Side-chain substitutions in a minibinder against a DUF1320 protein

A phenylalanine lay on a helix in the chosen site of the target, a DUF1320 domain-containing protein from Lentisphaerota. It shared the site with leucines, a valine, tyrosines and several basic residues. Binding was never measured, and all structures and outcomes described here were computed.

Target sequence: MGNYLDYGTLEQRMTAVRLQALCNVEGAELTGLAAAVIERAEALVDSFAAVRYQVPMTRNELLEEWTLRIAEYELYKRGPGGAVPEKIRESYRECLDRLADLSAGKLQFSTAVSQPASARGQSLDVPGGESFFDSKSMNGY

Starting binder sequence: SEEEEEDEIISAEIDEILERILEILREFPSDDEEDIRIIRHMHPLIRFILDDDDADIKLIALTPLLRLLAIYLRRVAASRS

Predicted structure:
């Protein structure tokens, strides 16, 4: 279903009861609403990654978890009253911090494919200044 | 509180920056498929910033958004020169 997160995984993590309560719908309408939330969460993940990497990336447990945390936050925020539990907000914020690290090149997946130099303009020239005594920066092209 | 008032001011300033970004994109359109792809990745970040009132959260998304904008504008400038 999704590139990083399937509906079944979201339902298993949150439970069907909680999903129904937050969305105030059932059946096909619930599945459709949840699929849209997953799609938006995946697009957000890809937007951070696209600064440096080709998207969608190779699926892994971290990309699944980040998508889960974003989707969960969005479901609570759209739910009755708009209240988001503090633990959910904290989990969401940590996820965003890791996504920011991904887009800055501070975090890398071994399977990630860097954007081509031509697509990023002169990224090879720009990263050269960041590789003082550290050659771990953007090796991919 | 004074901290909450400052946060609301910063959040509003970020929204204003976002409106400027949207104006820039409107002024410098492109039919190039790669340029359109870059703009498509900007859209989720723009919506994310618009949908949240927390300045700290908005700031997290603003940096990658500005990087994508810089990439886009560099490409558009190169194609018009």
């Amino acid at each position: 279903m999704g590139n990083y997160l399937d509906y079944g995984t979201l339902e298993q993590r949150m439970t069907a009861v909680r999903l129904q309560a937050l969305c105030n719908v059932e059946g096909a309408e619930l599945t459709g609403l949840a699929a849209a939330v997953i799609e938006r969460a995946e697009a957000l993940v890809d937007s951070f990654a696209a600064v440096r990497y080709q998207v969608p990336m190779t699926r892994n447990e971290l990309l699944e978890e980040w998508t889960l945390r974003i989707a969960e936050y969005e479901l609570y925020k759209r739910g009755p009253g708009g209240a988001v539990p503090e633990k959910i907000r904290e989990s969401y914020r940590e996820c965003l911090d890791r996504l920011a690290d991904l887009s800055a090149g501070k975090l890398q997946f071994s399977t990630a494919v860097s954007q081509p130099a031509s697509a990023r303009g002169q990224s090879l020239d720009v990263p050269g200044g960041e590789s003082f005594f550290d050659s771990k920066s953007m090796n991919g092209y | 509180s004074e901290e909450e008032e400052e946060d609301e001011i910063i959040s509003a300033e970020i929204d204003e920056i976002l409106e400027r970004i949207l104006e820039i994109l409107r002024e410098f359109p492109s039919d190039d498929e790669e340029d359109i792809r870059i703009i498509r990745h900007m859209h989720p970040l723009i919506r994310f910033i618009l949908d949240d009132d927390d300045a700290d959260i908005k700031l997290i998304a603003l940096t990658p958004l500005l990087r994508l904008l810089a990439i886009y504008l560099r490409r558009v400038a190169a194609s018009r020169s």

The 81-residue binder used its second and third helices to surround the phenylalanine, target Phe48, with its own Leu45, Ile60 and Pro64. Each variant carried one substitution in the template, meaning the best binder design up to that point.

1. Asp52Glu was predicted to improve binding. In the binder loop between these helices, Asp52 had formed a salt bridge with target Lys77, whereas the longer glutamate only grazed target Tyr73, Lys77 and Tyr92. These local contacts did not explain the gain, although a new salt bridge from binder Asp54 to target Arg93 may have contributed. The variant became the template.

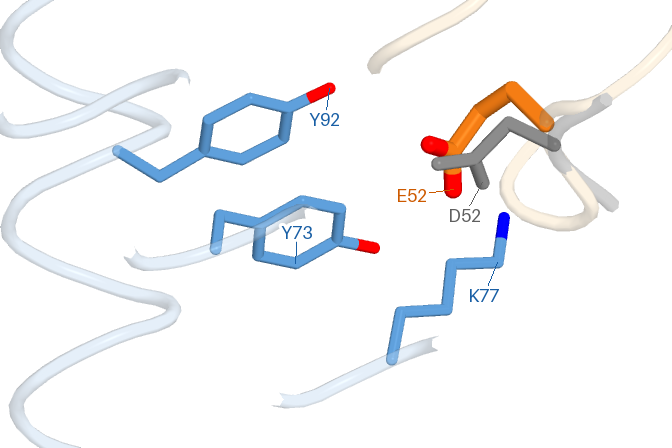
Asp52Glu, with the old side chain in gray, the new one in orange, and target Tyr73, Lys77 and Tyr92 in blue. These views use one predicted model apiece and draw its polar contacts as dashes; the discussion ignores those that don't recur across predictions.

2. The Pro44Thr change helped predicted binding. In the template's second helix, proline had rested against target Ala43. Threonine reached target Ser47 as well, and binder His41 now hydrogen-bonded to that serine through its side chain instead of its backbone. Removing a proline may have relaxed the helix. Thr44 joined Glu52 in the template, where the glutamate was now modelled with a hydrogen bond to target Tyr73 and a salt bridge to target Lys77.

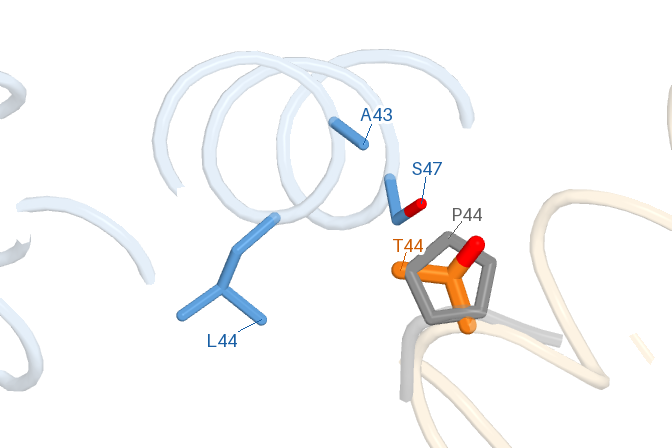
Pro44Thr beside target Ala43, Leu44 and Ser47.

3. Ile60Gly, within the binder's third helix, disfavored modelled binding. Isoleucine had nestled against target Phe48 and Leu96, but glycine scarcely reached target Phe48 and Ala100, and the binder shifted position. Lost hydrophobic packing was the likely cause, and Ile60 was kept.

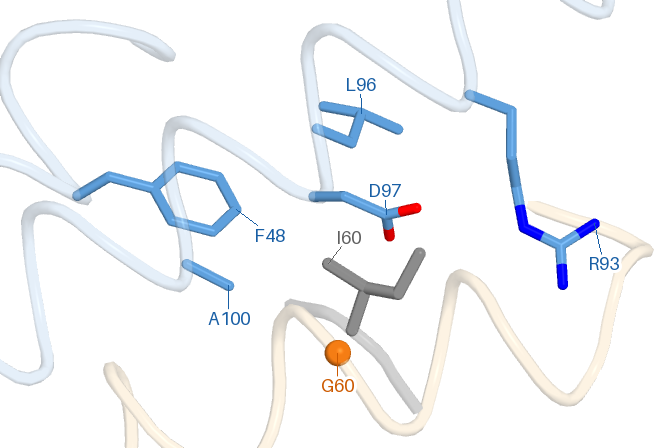
Ile60Gly with target Phe48, Leu96 and Ala100.

4. Predicted affinity following Ser81Gln, with the template as reference, was maintained. Neither residue made lasting contact with the target from the binder's C-terminus, and the template was unchanged.

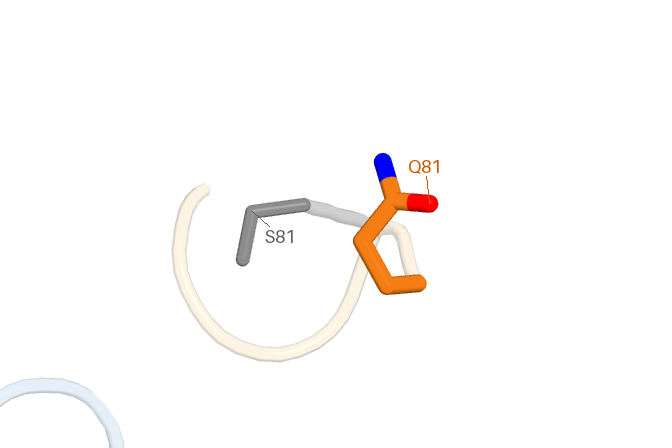
Ser81Gln, with the old binder overlaid on the new pose and no target residue close enough to draw.

5. The Arg67Met variant, set against the template, was an equivalent binder in the prediction. Methionine preserved this third-helix contact with target Val51 and removed a positive charge near target Arg52. That repulsion apparently cost little, and Arg67 stayed.

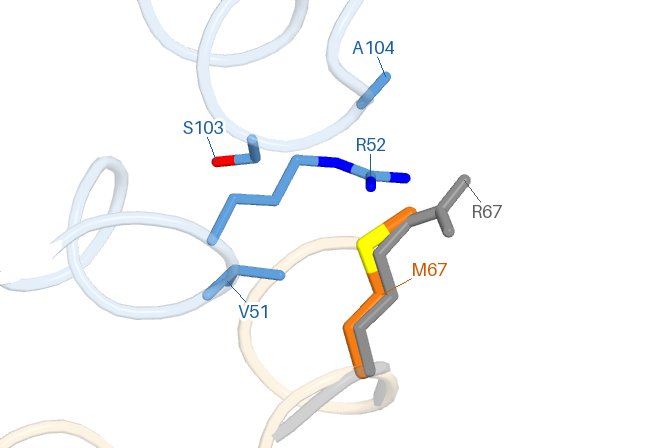
Arg67Met near target Val51 and Arg52.

6. Given Leu45His, the binder was expected to bind the target less well. Like leucine, histidine lay against target Ser47 and Phe48 from the second helix, and it added hydrogen bonds to the serine. However, the binder moved and its His41 lost the hydrogen bond to that same residue. A polar ring probably suited the nonpolar face of target Phe48 poorly, and Leu45 was retained.

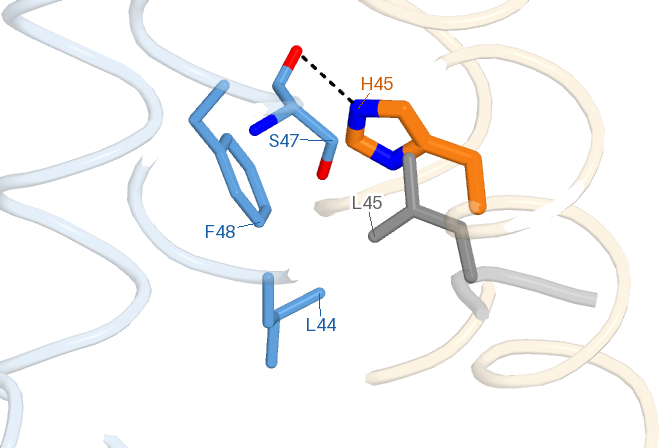
Leu45His with target Leu44, Ser47 and Phe48.

7. For Phe28Asn, the computed call was no difference. This binder loop position had no stable contact with the target before or after. Some contacts changed elsewhere, but the variant was not adopted.

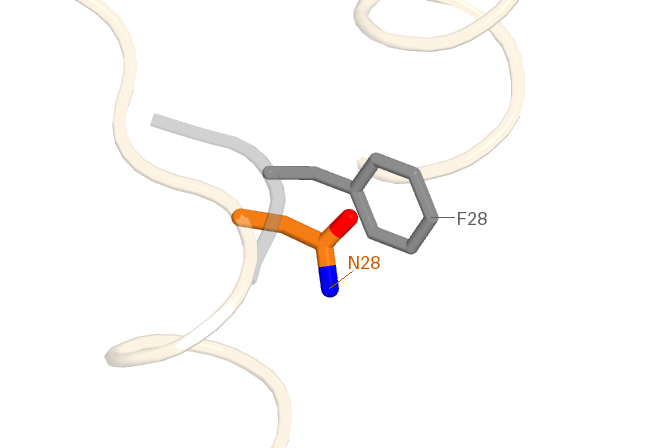
Phe28Asn, with no target residue near enough to show.

8. The Ile9Glu change was neutral for predicted binding. Neither side chain engaged the target from the binder's first helix, which probably explained why a new charge mattered so little. Ile9 remained.

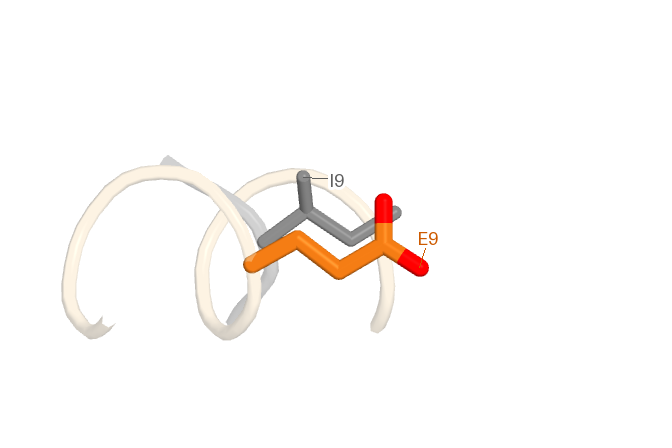
Ile9Glu, with no target residue within drawing range.

9. Leu45Phe, within the binding region, had a neutral influence on modelled binding. Phenylalanine kept leucine's contacts with target Ser47 and Phe48 and extended to target Leu44. Comparison with histidine suggested that a ring was acceptable here if it was nonpolar. The template kept leucine.

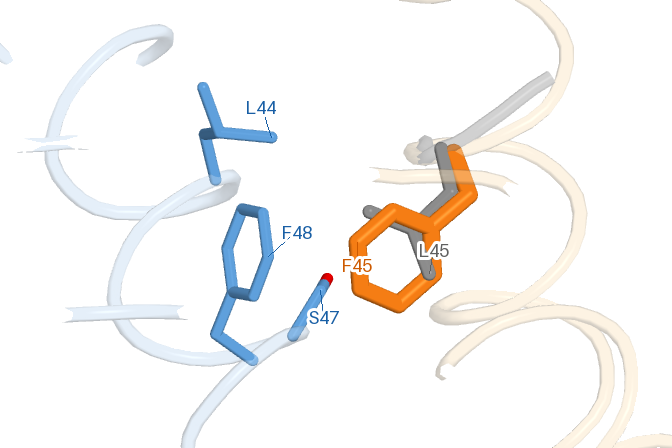
Leu45Phe beside target Leu44, Ser47 and Phe48.

10. Computed affinity after Arg47Gln held at the template's level. In the binder's second helix, arginine had sat near the like charge of target Arg40, while glutamine found no steady partner. Removing the charge brought no evident benefit, and Arg47 stayed.

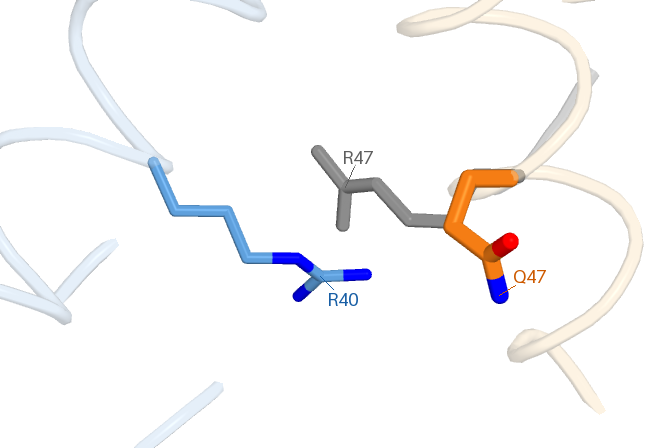
Arg47Gln and target Arg40.

11. The Glu52Thr variant was predicted to bind about as well as the template. The short threonine gave up the hydrogen bond to target Tyr73 and the salt bridge to target Lys77. New packing of binder Ile57 and Ile60 against target Leu96 and Arg93, respectively, may have compensated. Glu52 was kept.

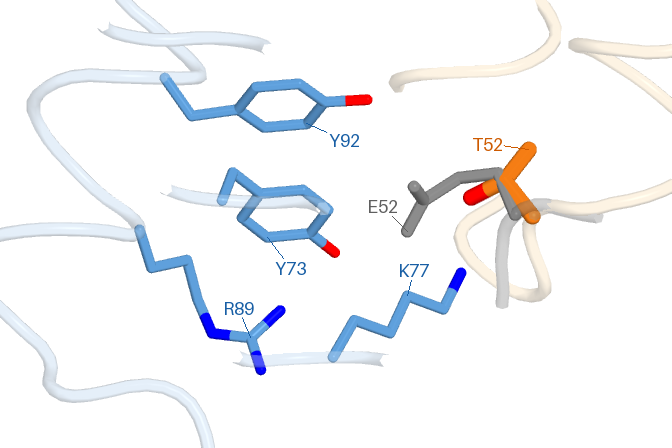
Glu52Thr with target Tyr73, Lys77, Arg89 and Tyr92.

12. Given Glu34Ser, the binder was expected to bind no differently. Serine lost the second-helix contact that glutamate had made with target Ala119, and the binder settled into a shifted position. That contact appeared dispensable, and the template stood.

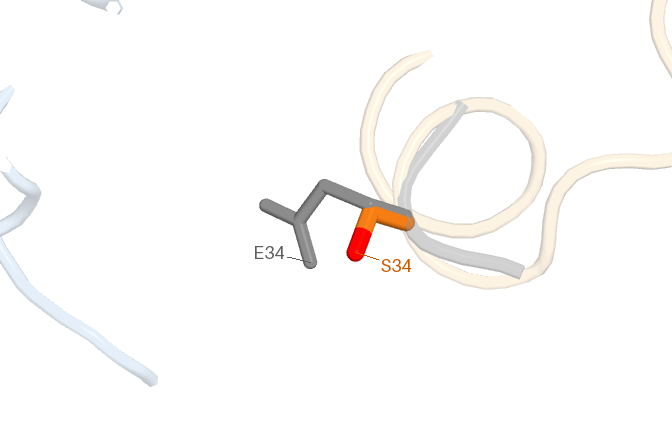
Glu34Ser, with the old binder superimposed on the new pose and no target residue close enough to draw.

13. For Arg47His, the prediction was again no difference. Histidine removed the like-charge pairing with target Arg40 and formed no persistent contact, much as glutamine had. The substitution was not carried forward.

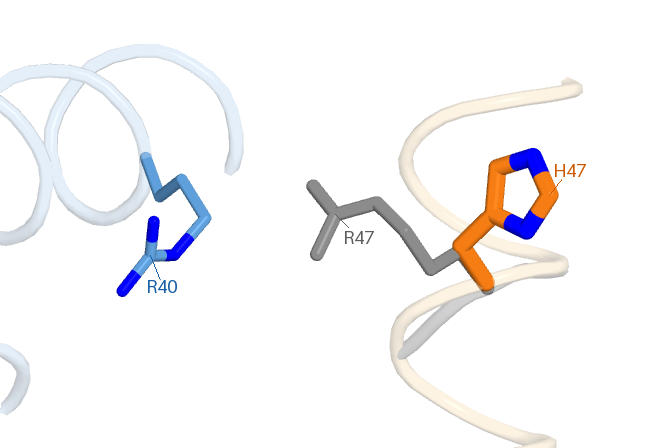
Arg47His and target Arg40.

14. The Glu52Arg change was neutral for computed binding despite reversing a charge. The binder shifted, and arginine exchanged the bonds to target Tyr73 and Lys77 for a salt bridge to target Glu74 and a hydrogen bond to target Tyr92. This region seemed to offer partners for either charge. Glu52 remained.

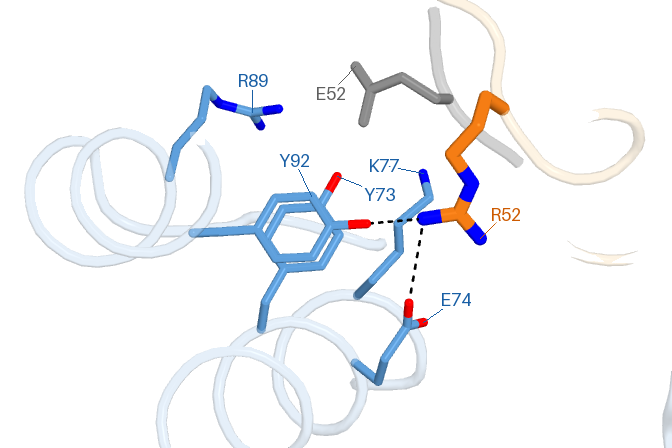
Glu52Arg among target Tyr73, Glu74, Lys77, Arg89 and Tyr92.

15. Glu52Asp, which restored the starting residue of the binder loop, had a neutral influence on predicted binding. Aspartate held the hydrogen bond to target Tyr73 but not the salt bridge to target Lys77. Glutamate's earlier advantage was thus no longer evident with binder Thr44 present, although Glu52 stayed in the template.

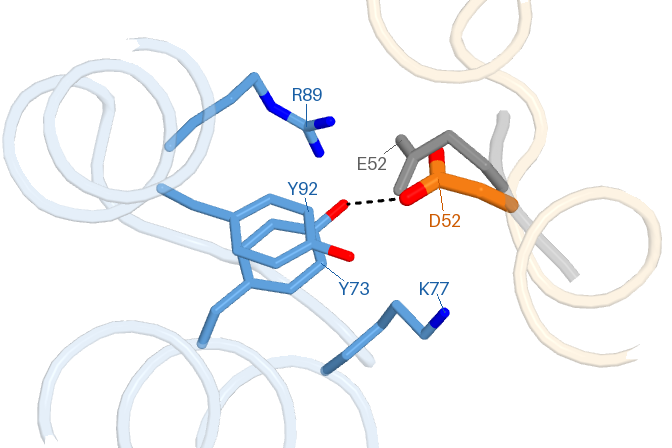
Glu52Asp near target Tyr73, Lys77, Arg89 and Tyr92.

16. Predicted affinity following Glu52Leu decreased relative to the template. Leucine lost the bonds to target Tyr73 and Lys77 and merely brushed target Tyr92. Because threonine had lost the same bonds without penalty, the likelier problem was a hydrophobic side chain left poorly packed in charged surroundings. The variant was set aside.

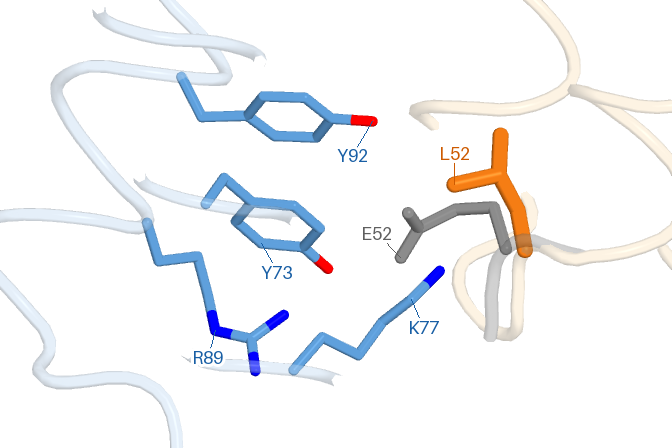
Glu52Leu with target Tyr73, Lys77, Arg89 and Tyr92.

17. The Ile60Ser variant, set against the template, was modelled as a weaker binder. Where isoleucine had fitted against target Phe48 and Leu96, the small, polar serine made only glancing contact with them and with target Ala100. Together with glycine, this pointed to a need for nonpolar bulk, and Ile60 was retained.

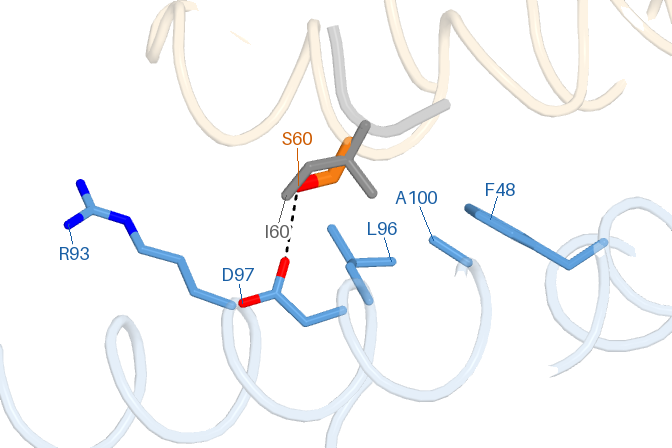
Ile60Ser beside target Phe48, Leu96 and Ala100.

18. Given Pro64Trp, the binder was expected to bind far worse. Proline in the third helix had lain against target Phe48, and tryptophan additionally touched target Val51, Ala100, Ser103 and Ala104. The wider contact did not itself explain the loss, but the large indole may have crowded a space suited to a compact residue. Pro64 was kept.

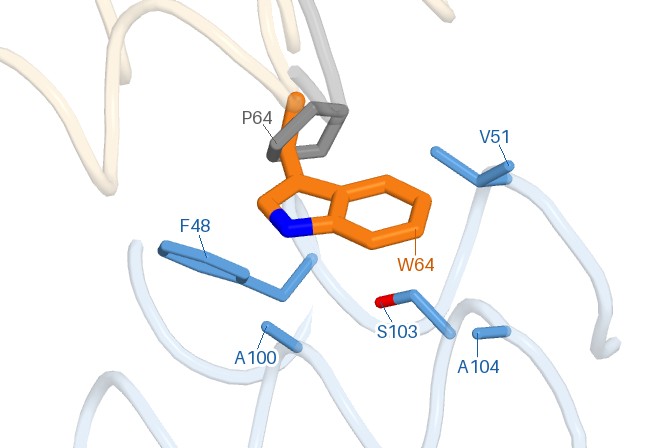
Pro64Trp among target Phe48, Val51, Ala100, Ser103 and Ala104.

19. For Glu34Trp, the computed call was no difference. Tryptophan leaned on target Ala119 as glutamate had. With serine also tolerated, this binder position seemed indifferent to size and charge, and the template was unchanged.

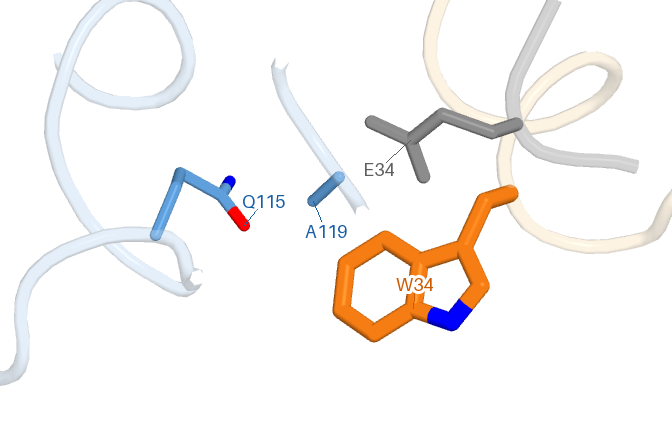
Glu34Trp near target Gln115 and Ala119.

The best design overall combined Asp52Glu and Pro44Thr. It was predicted to bind far better than the starting design, and its interface was modelled with confidence.

Final binder sequence: SEEEEEDEIISAEIDEILERILEILREFPSDDEEDIRIIRHMHTLIRFILDEDDADIKLIALTPLLRLLAIYLRRVAASRS

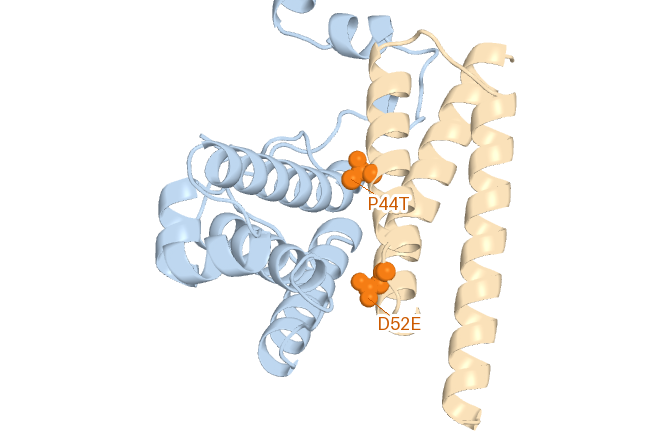
The final complex, with the target in pale blue, the binder in pale orange, and the substituted binder side chains Thr44 and Glu52 as orange spheres.

The predictions favored a binder that fitted nonpolar side chains closely around target Phe48. This meant leucine or phenylalanine at binder position 45, the bulk of isoleucine at 60, which also covered target Leu96, and a compact proline at 64. Beside this core, threonine was preferred to proline at binder position 44, facing target Ala43 and Ser47. Binder His41, Phe48, Ile57 and Leu68 also lined the interface, but their preferences were untested.

Binder position 52 favored a polar or charged side chain, with glutamate, aspartate, threonine and arginine comparable once Thr44 was present. Removing like charges at binder positions 47 and 67 offered no predicted gain. The choices to avoid, according to the predictions, were histidine at binder position 45, leucine at 52, glycine or serine at 60 and, above all, a bulky tryptophan at 64.